# Mutating a minibinder against a Eubacteriales N-acetyltransferase

The target was an N-acetyltransferase from Eubacteriales.

Target sequence: MYEHIRIETERLVIGNFTNADIIQLHMIMNNEAIMKYVPFAKERTLEECQELMKRILNRYKESTISNFKGFLLLVVAKDNNECVGFVGLFPLTYDTTENELFYGLFEEHYGKGYATEIGKAIIEYGFKNMNINKIVATVNKDNEVSKRVLDKMGMCFEYEIEDEEDSSYDGELMYSIKSIG

Starting binder sequence: MVSWRPLYELYSSAFKYDLEEVKEESKDLSESKLKFLVFYEKKIGGRKELLEIFKEQLEKVRQ

Backbone model:
Amino acid sequence: MYEHIRIETERLVIGNFTNADIIQLHMIMNNEAIMKYVPFAKERTLEECQELMKRILNRYKESTISNFKGFLLLVVAKDNNECVGFVGLFPLTYDTTENELFYGLFEEHYGKGYATEIGKAIIEYGFKNMNINKIVATVNKDNEVSKRVLDKMGMCFEYEIEDEEDSSYDGELMYSIKSIG
Amino acid sequence: MVSWRPLYELYSSAFKYDLEEVKEESKDLSESKLKFLVFYEKKIGGRKELLEIFKEQLEKVRQ
């Protein structure tokens, strides 16, 4: 259902990964800043990343309106066709009625307003093209840059996730944005 | 900014894990990460050996 996503912003194109993007996927999966918090991450070869690419592409096909499985999209700069990073929407793990925004940029593309531009674009796509009414994001409370980016996207702080002993998101802040109805 | 949990879901679905490596590496995981891993395997992943490793380690960290 989500095999033909193309979102154009002022400076960026956001769209599906294809098999031609294996080098970009490999760069993302071996980027220290992106992967350092992912449990059991280690260096992966291009060949190993081909299996991950297959999984990403299958999620585009397998998702339906009633069973959204999430997607990861590639972000490319228009002016030089460089990969800037990625963005996605995934069902929130502990409450699949909610959809979580996630993104990552390569360090050389920080400080350009790209994260805000990407976030606004994917939020609009979610509201208009997916007919979802709310998008959430979580962020470490010490990550001042990301908190400011979420605010610039128009997301509002909701609460700190640490008052429940078994919360899988302890020590993070919940942000949300709702569709204007 | 990267929320690691969606990346973990994609990553863990594509790669096979060595149970001895997972057991050893789980000793360095925070309580927050272990809570997520237990929840994930219970509700989504369904890999019983991983679930037991994470449950045991979560219990140890909470002591």

All structures and binding effects described here are computed predictions and would need confirming by experiment.

## 1. M1Y and V22T

Mutating the binder with M1Y and V22T was predicted to be neutral, so the parent sequence stayed. The N-terminal methionine had only grazed the target, whereas tyrosine rested against target Y37 and hydrogen-bonded through its backbone to target S146. In helix 2, threonine, similar in shape to valine, kept the contact with target F40.

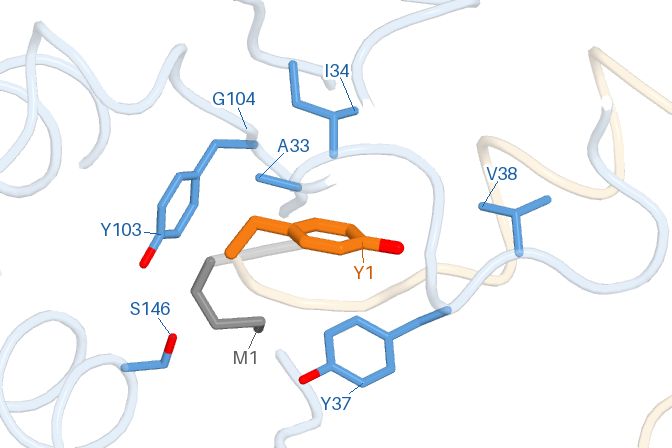
M1Y near target Y37, Y103 and S146, with the old side chain gray, the new one orange and target residues blue. Dashes in these pictures mark polar contacts in a single prediction; a bond that most other predictions lack is treated as absent in the text.

## 2. F15L and F36I

F15L with F36I was predicted to be strongly deleterious and was dropped. Binder F15, just after helix 1, had lain against target R44, E48 and L52, and F36 in helix 3 against target T93 and S168. The mutant could not be placed reliably. Smaller aliphatic side chains may not have replaced the broad rings, though either loss could have been responsible.

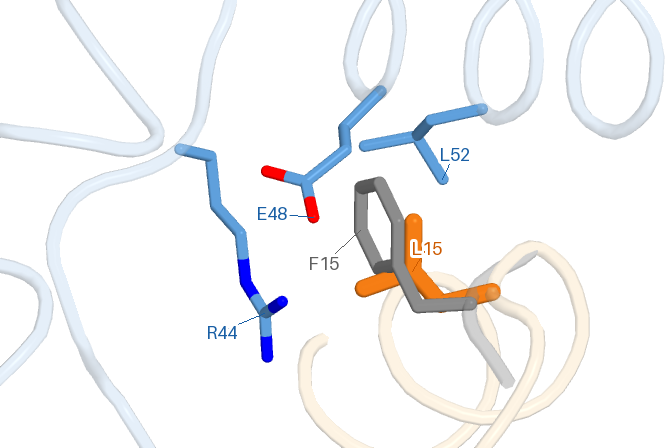
F15L beside target R44, E48 and L52.

## 3. M1W and Y11L

The M1W, Y11L mutant was predicted to be tolerated, without an advantage, and was not kept. Tryptophan gave the N-terminus contacts with target F86, Y103 and G104. In helix 1, leucine touched target M29 and L52 but gave up the tyrosine's hydrogen bonds to target R44 and the K42 backbone. A gain at one site may have offset a loss at the other.

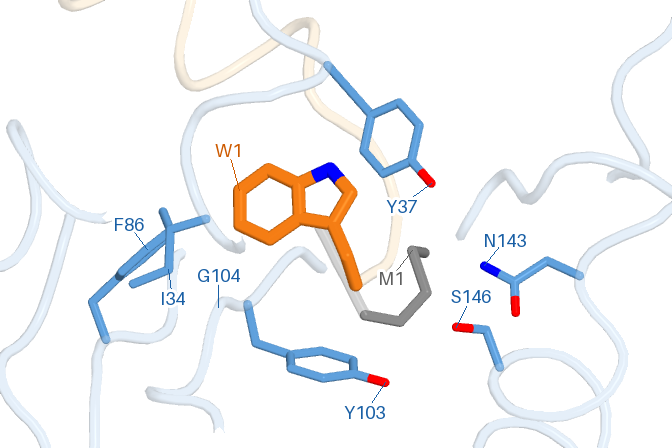
M1W among target F86, Y103, G104, N143 and S146.

## 4. V2N and E25N

Together, V2N and E25N were predicted to be neutral, leaving the parent sequence unchanged. Binder V2 had made a backbone hydrogen bond with target Y103. Asparagine, whose amide can both donate and accept hydrogen bonds, engaged the backbone of target L101, Y103 and T138. In helix 2, N25 still touched target F40. The richer bonding brought no net predicted gain.

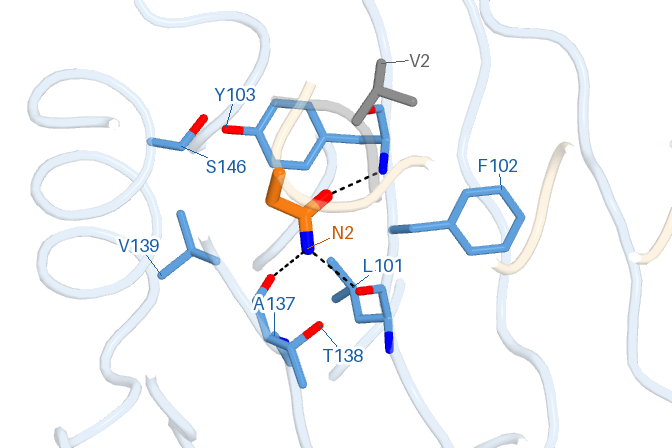
V2N next to target L101, Y103, T138 and V139.

## 5. V2N and R5K

Pairing V2N with R5K was predicted to be beneficial, and this mutant became the parent sequence. Binder N2 again bonded to the backbone of target L101, Y103 and T138. In helix 1, lysine preserved arginine's salt bridge to target E172 and contact with Y169, but not its hydrogen bond to the target S168 backbone. Given mutant 4, either R5K helped or E25N had masked a benefit of V2N.

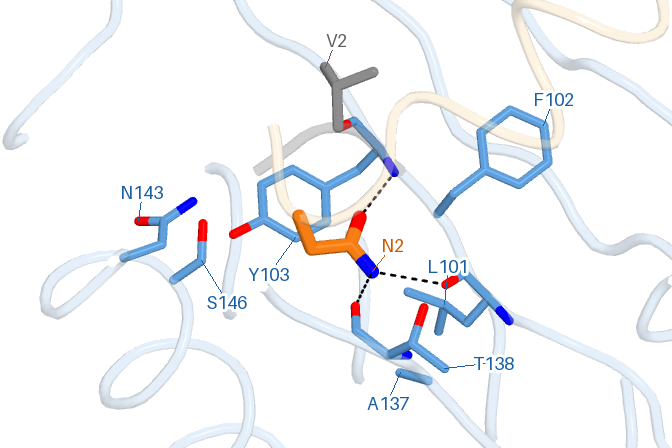
V2N alongside target L101, F102, Y103 and T138.

## 6. Y17F and F39Y

Y17F and F39Y were predicted to be advantageous, and both were carried forward. Binder loop position 17 lost a hydroxyl and stayed against target F40, while position 39 in helix 3 gained one, keeping target T93 and Y94 but leaving S168. Each ring may have better matched the polarity of its surroundings, but the contacts offered no clear explanation.

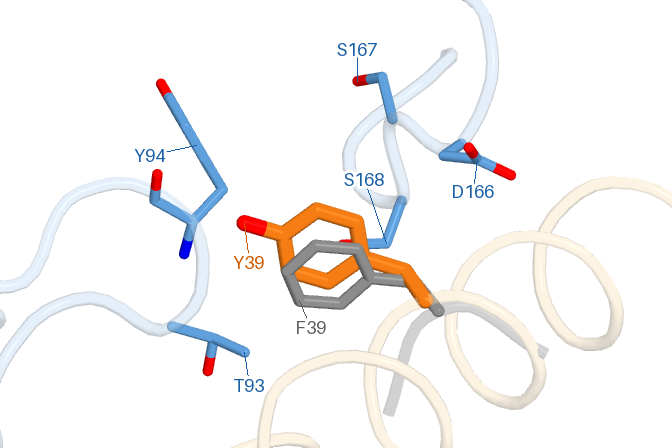
F39Y near target T93, Y94 and S168.

## 7. L29F and F54H

The combination of L29F and F54H was predicted to be beneficial and joined the parent sequence. Binder loop residue L29 had touched only target F40, whereas phenylalanine also covered P39. Aromatic faces sit well against proline rings, which may have contributed. Histidine in helix 4 retained the contact with target F40. Nearby, binder E25 gained a hydrogen bond to the target F40 backbone, and binder K33 traded its bond to target Y37 for contact with P39.

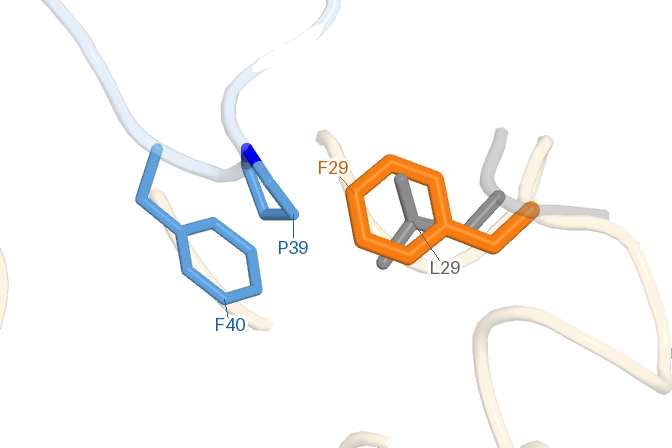
L29F beside target P39 and F40.

## 8. L10E and F17Y

L10E plus F17Y was predicted to be severely damaging and was discarded. L10 in binder helix 1 had nestled against target R59, L72 and F90, and the mutant had no dependable binding mode. F17Y merely restored the earlier tyrosine beside target F40, so the likelier cause was a carboxylate in a largely greasy site, despite the nearby arginine.

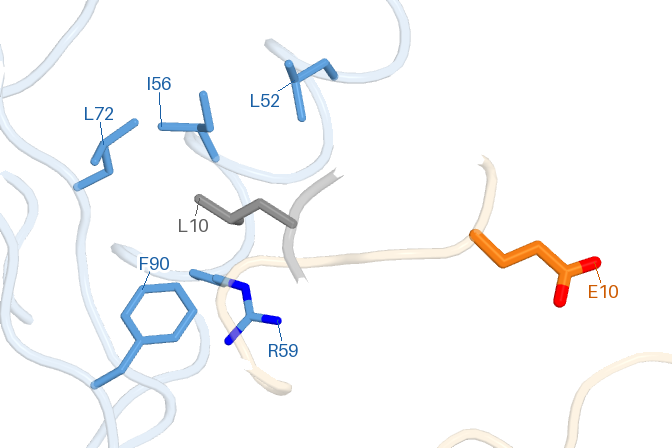
L10E overlaid on the parent's pose, near target R59, L72 and F90.

## 9. A14F and F29L

Introducing A14F and F29L was predicted to be highly deleterious, so neither was retained. Binder A14 had fitted against target E51 and L52, but phenylalanine touched only L52. The salt bridge from binder E9 to target R59 and the hydrogen bond from binder S13 to target R55 disappeared, suggesting that the bulk displaced helix 1. Reverting position 29 also cost its contact with target P39.

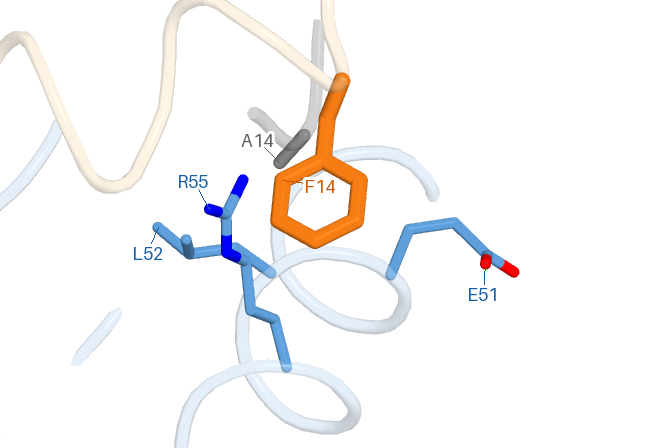
A14F facing target E51, L52 and R55.

## 10. F15Y and F29K

F15Y with F29K was predicted to be very damaging, and the parent sequence stood. No trustworthy complex emerged. A hydroxyl at binder position 15 may have been hard to fit among target R44, E48 and L52, while lysine at 29 replaced the ring covering target P39 and F40 with a flexible, charged chain. Their effects could not be separated.

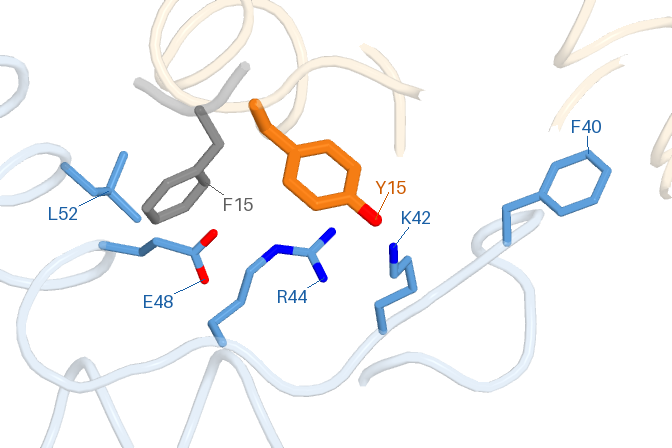
F15Y among target F40, K42, R44, E48 and L52.

## 11. A14M and E21K

The A14M and E21K pair was predicted to be strongly deleterious and was set aside. Methionine reached target R55 as well as E51 and L52, yet binder E9 again lost its salt bridge to target R59. In helix 2, reversing the charge of E21 removed its salt bridge to target K42. Crowding, charge repulsion or both could have explained the result.

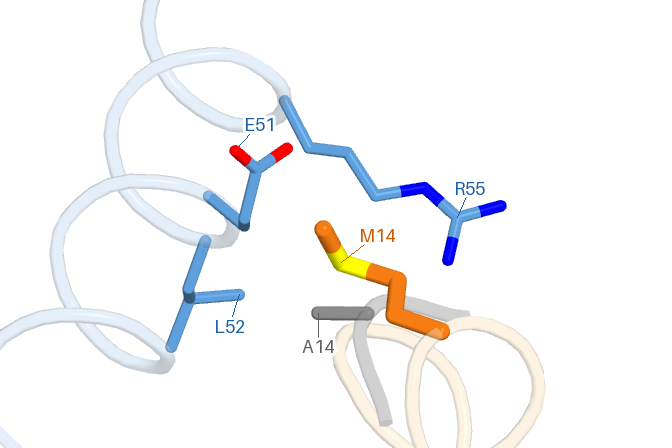
A14M next to target E51, L52 and R55.

## 12. N2F and F17I

N2F and F17I were predicted to be severely damaging and were not adopted. Phenylalanine at binder position 2 reached a hydrophobic patch including target L101, V149, L150 and M153, but sacrificed asparagine's hydrogen bonds to the target backbone. Neighboring binder S3 also lost its bond to target E100, while binder I17 still touched target F40. The added nonpolar contact apparently could not make up for the lost polar anchoring, the missing ring at 17, or both.

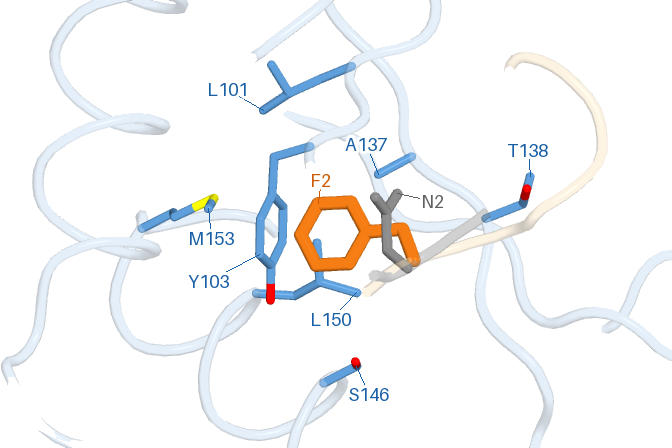
N2F among target L101, Y103, A137, L150 and M153.

## 13. L10E and F17L

Combining L10E with F17L was predicted to be highly deleterious, so the parent sequence remained. The binder's placement was again uncertain. Leucine at 17 removed a ring that had met target F40, but the mutation shared with mutant 8 pointed toward L10E, and the probable cost of stripping water from a charge beside target L72 and F90.

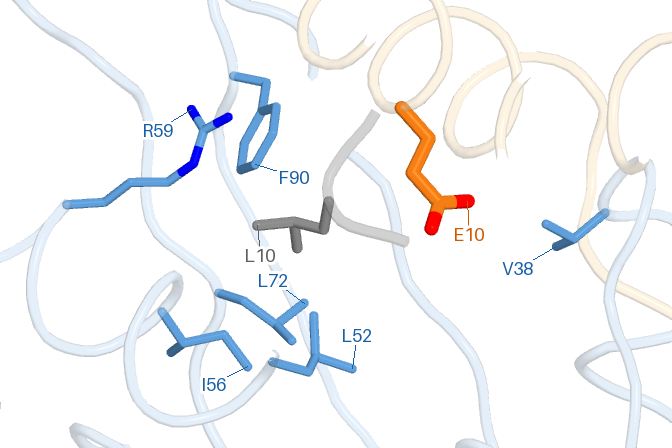
L10E superimposed on the parent's pose, with target L52, I56, R59, L72 and F90.

## 14. L7F and Y40R

L7F alongside Y40R was predicted to be very damaging and went no further. In helix 1, L7 had touched target V38, and phenylalanine added target M29, M35, F86 and F102. However, the links from binder S3 to target E100 and binder E9 to target R59 broke, perhaps because the ring shifted the helix. Binder position 40 had no stable target contact either way, although arginine might have disturbed the binder's own fold.

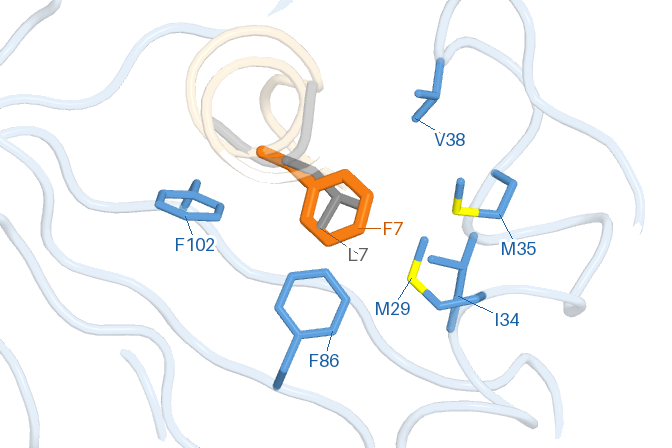
L7F surrounded by target M29, M35, V38, F86 and F102.

## 15. Y8P and E31Q

The mutations Y8P and E31Q were predicted to be severely deleterious and were dropped. Binder Y8 had leaned on target V38 and P39, whereas E31 in helix 3 had no lasting target contact. The mutant gave no reliable complex. Proline was the likelier culprit, since it removed the ring and lacks the backbone NH that helix 1 would need there.

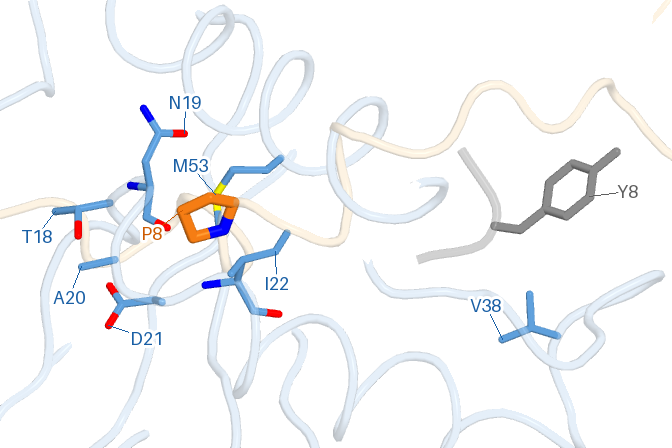
Y8P laid onto the parent's pose, with target residues including I22, V38 and M53.

## 16. E21R and E25D

E21R and E25D, both in helix 2, were predicted to be strongly damaging and were not kept. Arginine formed a salt bridge with target E43 in place of glutamate's bridge to K42. The shorter aspartate still touched target F40 but no longer bonded to its backbone, and binder E9 lost its bridge to target R59. The new ion pair apparently did not compensate.

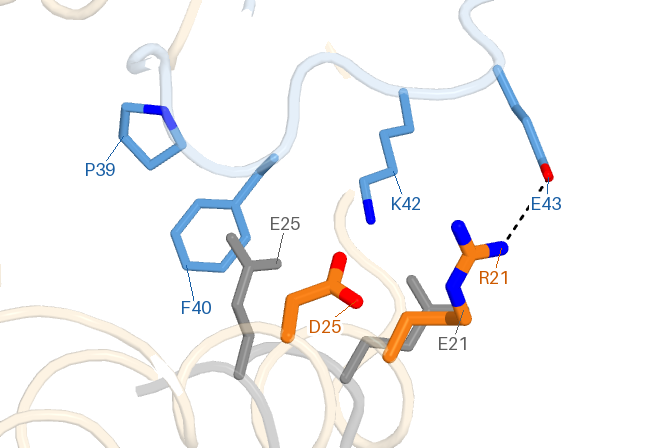
E21R and E25D near target P39, F40, K42 and E43.

## 17. K35M and F36D

In helix 3, K35M with F36D was predicted to be highly deleterious, leaving the parent sequence in place. Binder position 35 shifted from target D166 to S168, and aspartate at 36 lost the ring's contact with target T93. Removing a positive charge and adding a negative one probably also suited the acidic target loop bearing D163, E165 and D166 poorly.

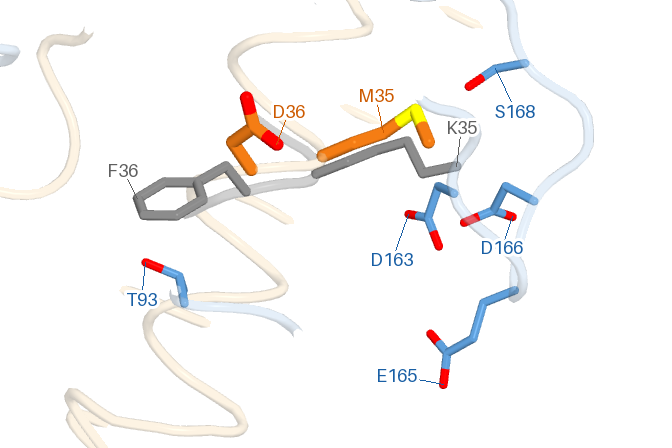
K35M and F36D beside target T93, D163, E165, D166 and S168.

## 18. Y11L and L37E

Y11L plus L37E was predicted to be severely damaging and was rejected. The mutant could not be positioned with confidence. Binder Y11 had supplied contacts with target M29 and M35 and hydrogen bonds to target K42 and R44, but leucine there had been tolerated in mutant 3, in a different background. Suspicion therefore fell more on L37E, which put a charge where helix 3 had covered target P39 and F40.

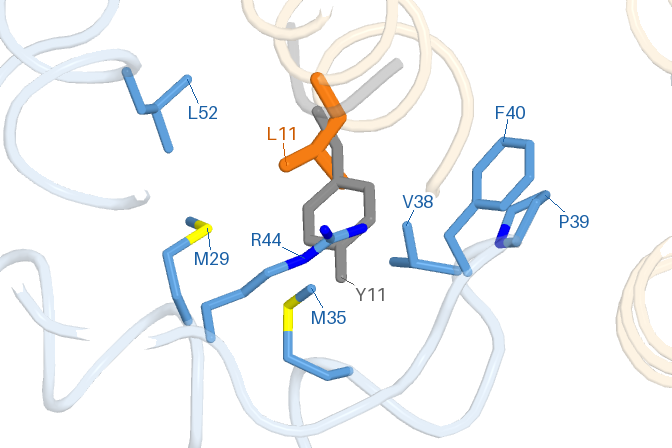
Y11L among target M29, M35, R44 and L52.

## The final design and what the predictions favored

The best design was mutant 7, carrying V2N, R5K, Y17F, L29F, F39Y and F54H. Together, these mutations were predicted to be strongly beneficial relative to the start, and the interface was modelled with confidence.

Final sequence: MNSWKPLYELYSSAFKFDLEEVKEESKDFSESKLKFLVYYEKKIGGRKELLEIHKEQLEKVRQ

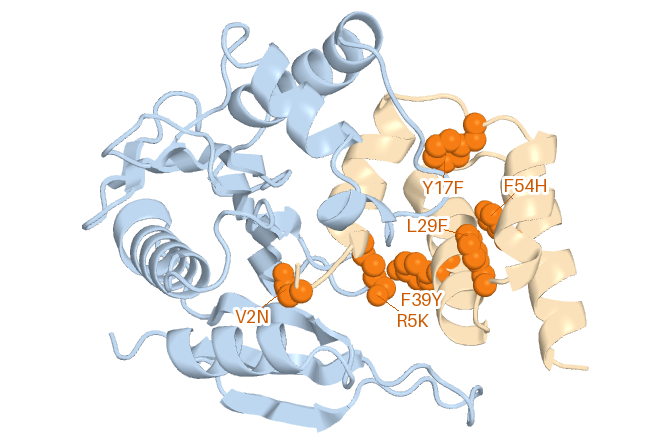
The whole final complex, with the target pale blue, the binder pale orange and side chains that differ from the start as orange spheres.

Because mutations came in pairs, preferences at single positions remained inferences. At the binder's N-terminus, the predictions favored polar anchors: asparagine at 2 for the backbone of target L101, Y103 and T138, serine at 3 for target E100, and lysine at 5 for target E172. Position 1 tolerated large aromatics. Along and just beyond helix 1, they favored leucines at 7 and 10, tyrosine at 8, glutamate at 9 for target R59, a small residue at 14 and phenylalanine at 15.

Around target P39 and F40, the favored arrangement was a nonpolar cradle of binder F17, F29 and L37, joined by H54. It was edged by binder E21, pairing with target K42, and binder E25, long enough to reach the target F40 backbone. Aromatic rings at binder 36 and 39 covered the target's T93 and Y94 loop.

The predictions argued against charges at binder 10, 29, 36 or 37, a positive residue at 21, proline within helix 1, and extra bulk at 2, 7 or 14, even when the larger side chain touched more of the target.